# Tuning an antibody Fv against ribosomal protein uL23

The starting design is an antibody Fv modelled against large ribosomal subunit protein uL23 from Brevibacillus brevis.

Target: MKSLHDVLKRPVITERTTDMMAEKKYVFEVPLKANKTEIKQAVEKVFGVKVEAVNTVRVPAKPKRYGKYSGYTSEWKKAIVKLTDDSKELAFYEGV

Starting design: VH: EVQLVQSGAEVKKPGESLKISCKGSGYDLTGDPIGWVRQMPGKGLEWMGMIRFSNSKTYYSEKFKVQVTISADKSISTAYLQWSSLKASDTAMYYCARGNLPQLGTLEYWGQGTLVTVSS VL: DIVMTQTPLSLSVTPGQPASISCRSSQSLQLLPFYYLYHWYLQKPGQSPQLLIYEASNRASGVPDRFSGSGSGTDFTLKISRVEAEDVGVYYCMQSKQSPYTFGQGTKVEIK

All structures and binding effects here are computed, not measured. HC and LC mark the antibody's heavy and light chains, each numbered sequentially; unprefixed residues belong to the target.

In CDR-L1, LC L32 rests against L8, R10 and F47, and LC Y35 against R10 and P11. In CDR-H3, HC L101 meets I13 and T14, while HC L104 touches F92. HC Y59, in CDR-H2, covers the target's tail, E94 to V96.

## HC R52K and LC P33K/F34L

Q: What do HC R52K, in CDR-H2, and LC P33K/F34L, in CDR-L1, do?

A: They are expected to enhance affinity, and this variant becomes the template for further mutations. LC K33 trades proline's H5 contact for a D6 salt bridge and a backbone hydrogen bond with L8. LC L34, replacing an unengaged phenylalanine, bonds backbone to backbone with K9. HC K52 leaves T18 for the V96 backbone. Together these gains may outweigh a lost salt bridge between LC E55 and R10.

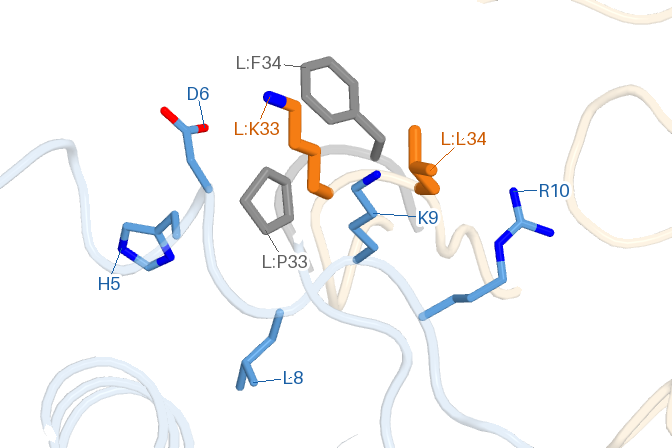
LC P33K/F34L beside H5, D6, L8 and K9, with old side chains gray, new ones orange and target residues blue. Dashes in these pictures mark polar contacts in a single prediction; the discussion ignores those that don't recur across predictions.

## HC L104M and LC L32F/Y35I

Q: How do the hydrophobic swaps HC L104M and LC L32F/Y35I fare?

A: They are computed to be strongly unfavorable. The original residues cover a largely nonpolar surface including I13, F28, F47 and F92. The variant cannot be placed reliably, so its contacts are unknown.

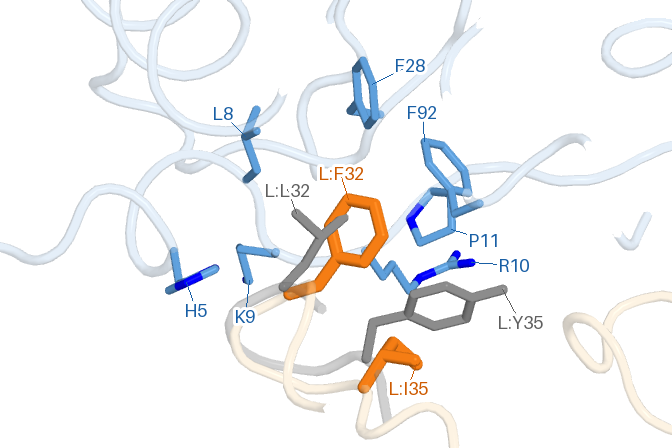
LC L32F/Y35I near L8, R10, P11 and F92.

## HC G31K

Q: What happens when HC G31K adds a charge to CDR-H1?

A: The mutation is expected to enhance affinity and joins the template. Glycine only grazes V96, whereas lysine reaches D19 to form a salt bridge. Its length and positive charge appear to suit this acidic helix.

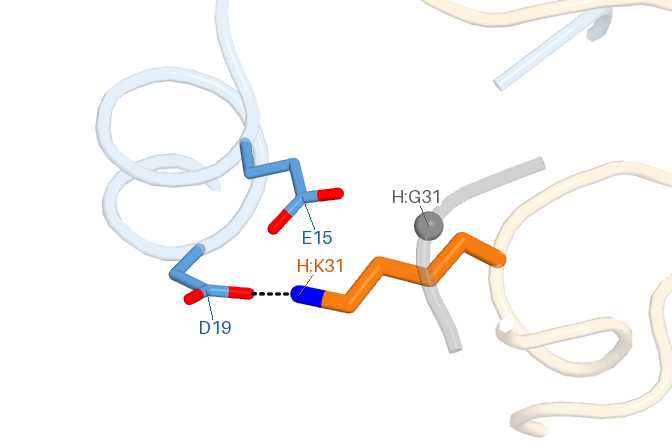
HC G31K with E15 and D19.

## HC K31F/P33D/L104M

Q: What follows from HC K31F/P33D/L104M?

A: This variant is expected to reduce affinity greatly. HC F31 touches D19 but cannot keep the salt bridge. HC D33 exchanges packing on G95 and V96 for a hydrogen bond to Y93, HC M104 loses most of leucine's contacts, and the antibody shifts.

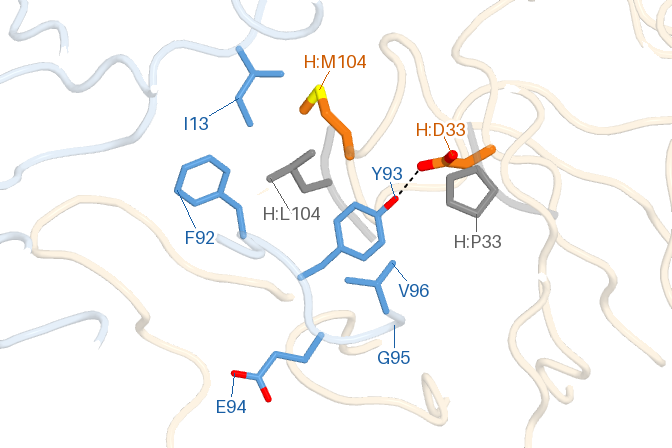
HC P33D/L104M with I13 and F92 through V96.

## HC P102K and LC L32F/K33D

Q: How does the template respond to HC P102K and LC L32F/K33D?

A: The combination is computed to be highly unfavorable. LC D33 puts a negative charge beside D6, plausibly turning attraction into repulsion. LC F32 adds P11 and F92 contacts, while HC K102, in CDR-H3, loosens proline's contact with I13.

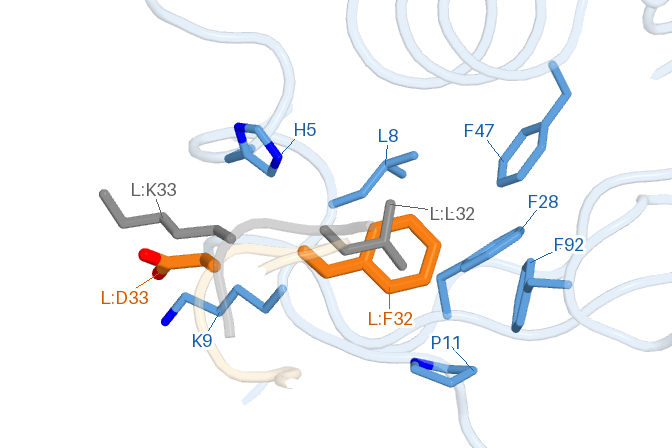
LC L32F/K33D near H5, L8, K9 and F92.

## LC L32W

Q: What does LC L32W do alone?

A: It is expected to reduce affinity sharply. Leucine nestles among L8, K9, R10, F28 and F47; with tryptophan, no dependable arrangement emerges. The double ring is probably too bulky here.

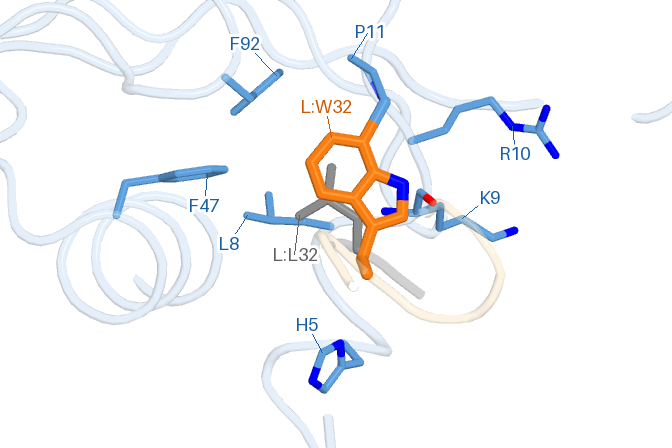
LC L32W among L8, K9, R10 and F47.

## HC P102K/L104M and LC Y35I

Q: What about HC P102K/L104M with LC Y35I?

A: The set is computed to be unfavorable. LC I35 keeps R10 but loses P11 and F92, and CDR-L1 gives up its backbone bonds to L8 and K9. HC K102 eases off I13, and HC M104 swaps Y93 for P11. New HC hydrogen bonds to Y93 and G95 apparently do not compensate.

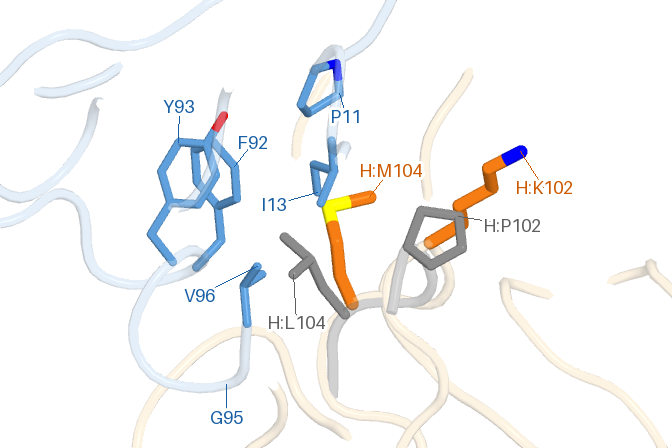
HC P102K/L104M with P11, I13, F92 and Y93.

## HC G105N/E108D and LC L32F

Q: How does HC G105N/E108D, in CDR-H3, combine with LC L32F?

A: Together they are expected to reduce affinity substantially. In the template, HC G105 skims G95 and HC E108 has no lasting contact, leaving LC L32 the only well-packed residue changed. Without a trustworthy model of the variant, the cause stays open.

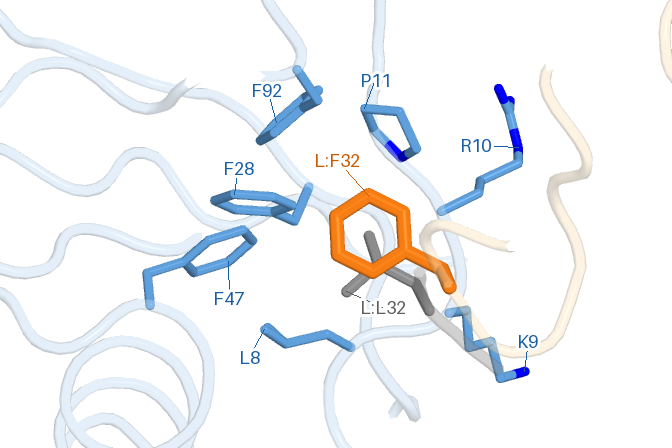
LC L32F near L8, F28, F47 and F92.

## HC Y27L/P33L and LC L32F

Q: What if LC L32F accompanies HC Y27L/P33L, in CDR-H1?

A: The result is computed to be very unfavorable. LC F32 gains neighbors, but HC L33 loses proline's hold on G95 and V96, the antibody shifts, and HC L104 leaves I13. HC position 27 stays unengaged.

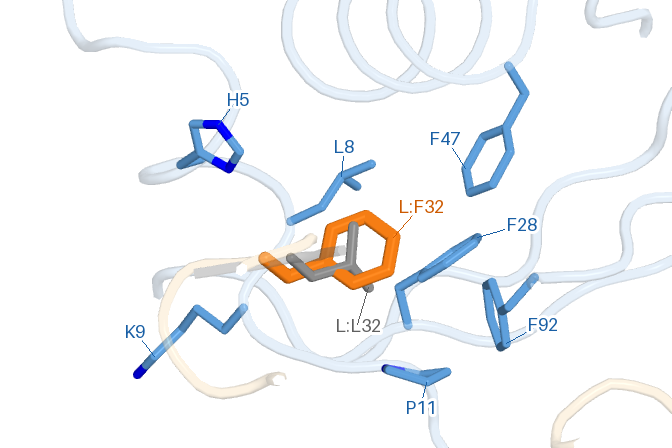
LC L32F with H5, P11, F28 and F47.

## HC Y59K

Q: What is the effect of HC Y59K?

A: It is computed to be roughly neutral, so the template keeps tyrosine. Packing against E94 gives way to a salt bridge with it, suggesting the two interactions are worth about the same.

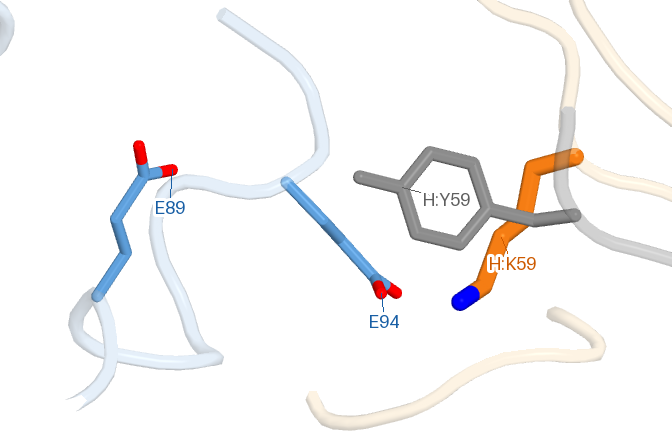
HC Y59K with E89 and E94.

## HC P102K and LC L32F/Y35I

Q: Where does HC P102K with LC L32F/Y35I lead?

A: It is expected to reduce affinity markedly. LC F32 picks up P11 and F92 as LC I35 drops them, so contacts with the same partners may not be interchangeable. HC K102 only brushes I13, and HC L104 loses Y93.

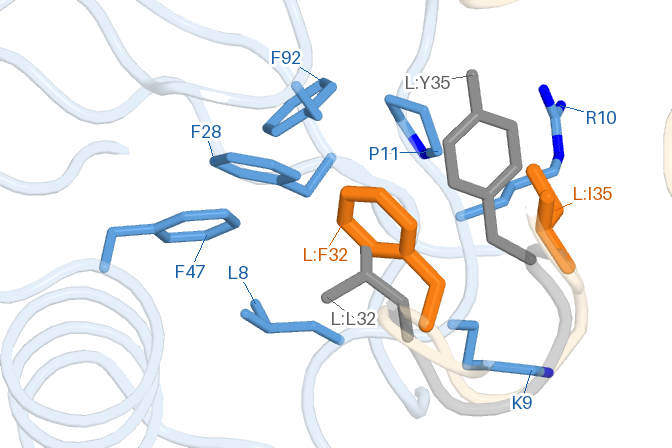
LC L32F/Y35I with R10, P11, F47 and F92.

## HC Y59L and LC Y35A/Y101V

Q: What comes of replacing three tyrosines through HC Y59L and LC Y35A/Y101V?

A: The change is computed to be strongly unfavorable. It removes the HC Y59 ring from E94 and the LC Y35 ring from R10, P11 and F92; LC Y101, in CDR-L3, only grazes the tail. Lost packing is a plausible cause, but no reliable complex is available to check.

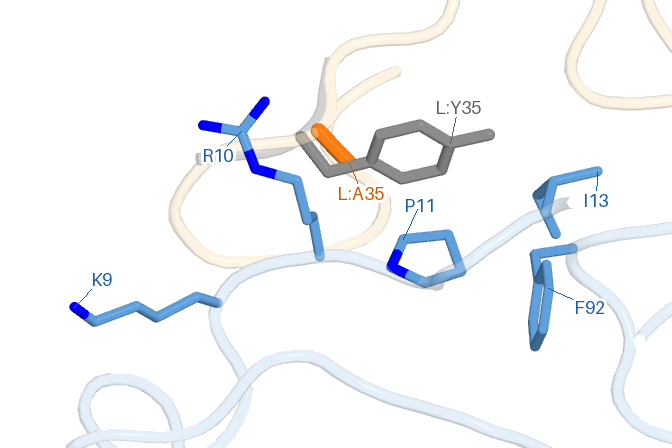
LC Y35A near R10, P11 and F92.

## HC L101I and LC L32V/S99E

Q: How do HC L101I and LC L32V/S99E perform?

A: These mutations are expected to reduce affinity greatly. The shorter LC V32 no longer reaches F28 or F47, and LC E99, in CDR-L3, brings like charge near E94; either could hurt. HC I101 moves from E15 to T14, T18 and V96.

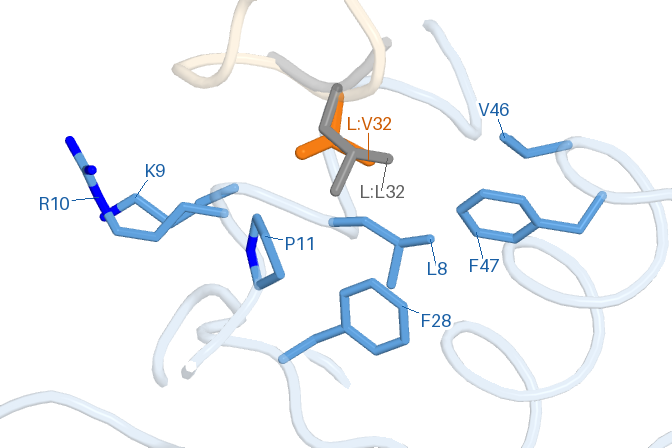
LC L32V with L8, R10, F28 and F47.

## HC Y59H and LC K33S/L37H

Q: What results from HC Y59H and LC K33S/L37H?

A: The variant is computed to be highly unfavorable. LC S33 keeps the L8 backbone bond but forfeits the D6 salt bridge, HC H59 hardly meets E94, and LC L32 loses F47. A new hydrogen bond from LC H37 to the F92 backbone seems insufficient compensation.

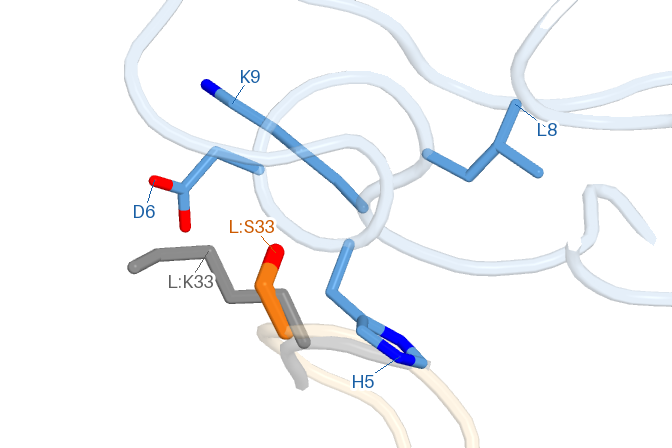
LC K33S beside H5, D6, L8 and K9.

## HC P33S/L101Y/P102K

Q: What does HC P33S/L101Y/P102K bring?

A: It is expected to enhance affinity and becomes the template. HC Y101 keeps E15 and adds T18, which HC K31 now touches too. Better coverage of this helix may offset the looser contacts of HC S33 with the tail and HC K102 with I13, and the loss of HC K52's bond to V96. No single mutation can be credited.

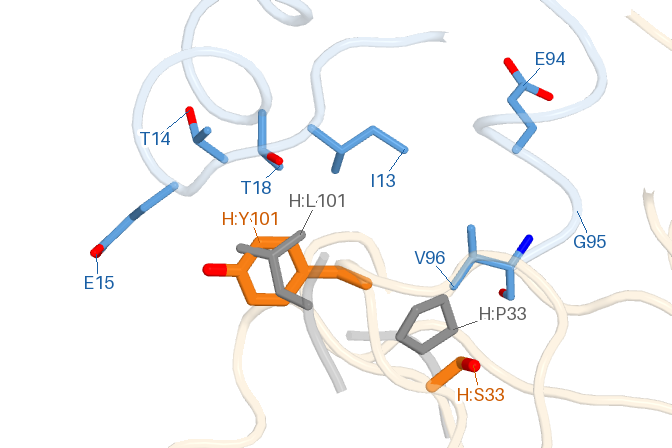
HC P33S/L101Y with E15, T18, G95 and V96.

## HC G105N

Q: How does HC G105N fare by itself?

A: It is computed to be unfavorable, so glycine stays. A faint contact moves from V96 to E94, and HC K31 loses T18. These small changes explain little; the loop may need glycine's flexibility.

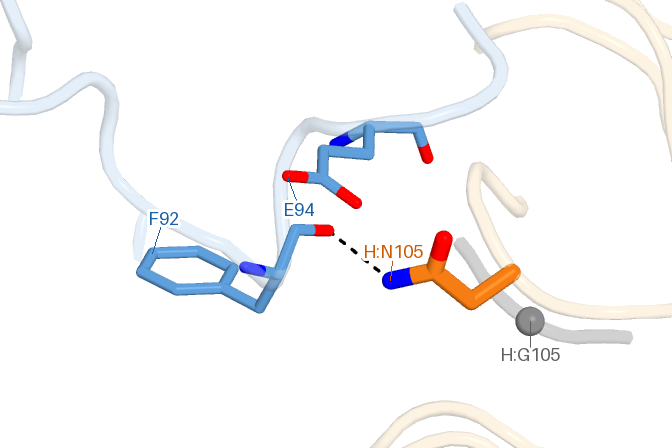
HC G105N near F92 and E94.

## The resulting design

The best design carries HC G31K/P33S/R52K/L101Y/P102K and LC P33K/F34L, and is predicted to bind far better than the start, with a confidently modelled interface.

Its sequence: VH: EVQLVQSGAEVKKPGESLKISCKGSGYDLTKDSIGWVRQMPGKGLEWMGMIKFSNSKTYYSEKFKVQVTISADKSISTAYLQWSSLKASDTAMYYCARGNYKQLGTLEYWGQGTLVTVSS VL: DIVMTQTPLSLSVTPGQPASISCRSSQSLQLLKLYYLYHWYLQKPGQSPQLLIYEASNRASGVPDRFSGSGSGTDFTLKISRVEAEDVGVYYCMQSKQSPYTFGQGTKVEIK

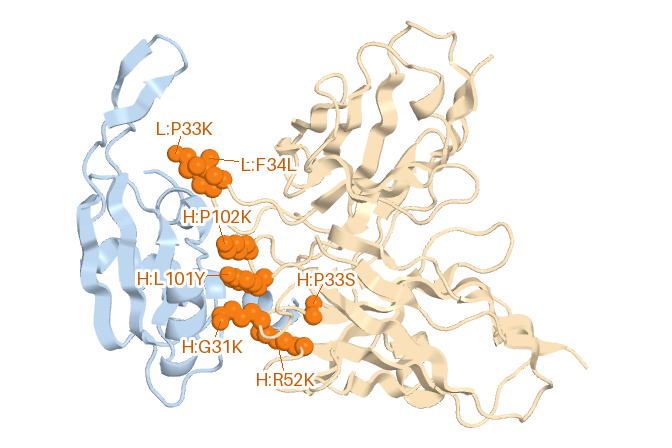
The whole final complex, with the target pale blue, the binder pale orange and side chains that differ from the start as orange spheres.

## What this target wants

The predictions favor a hydrophobic center: leucine at LC 32 against F28 and F47, tyrosine at LC 35 over R10, P11 and F92, and leucine at HC 104 between I13 and the tail. Alongside, LC K33 and LC L34 pair with the backbone of L8 and K9.

At the acidic edges, they favor lysine at HC 31 for D19, the one gain isolated to a single mutation, and at LC 33 near D6. Tyrosine suits HC 101 over E15 and T18, while tyrosine or lysine serves at HC 59 beside E94.

They argue against tryptophan at LC 32 and asparagine at HC 105. On the weaker evidence of combined mutations, they also discourage phenylalanine or valine at LC 32, smaller residues at LC 35, methionine at HC 104, and negative charges near D6 or E94.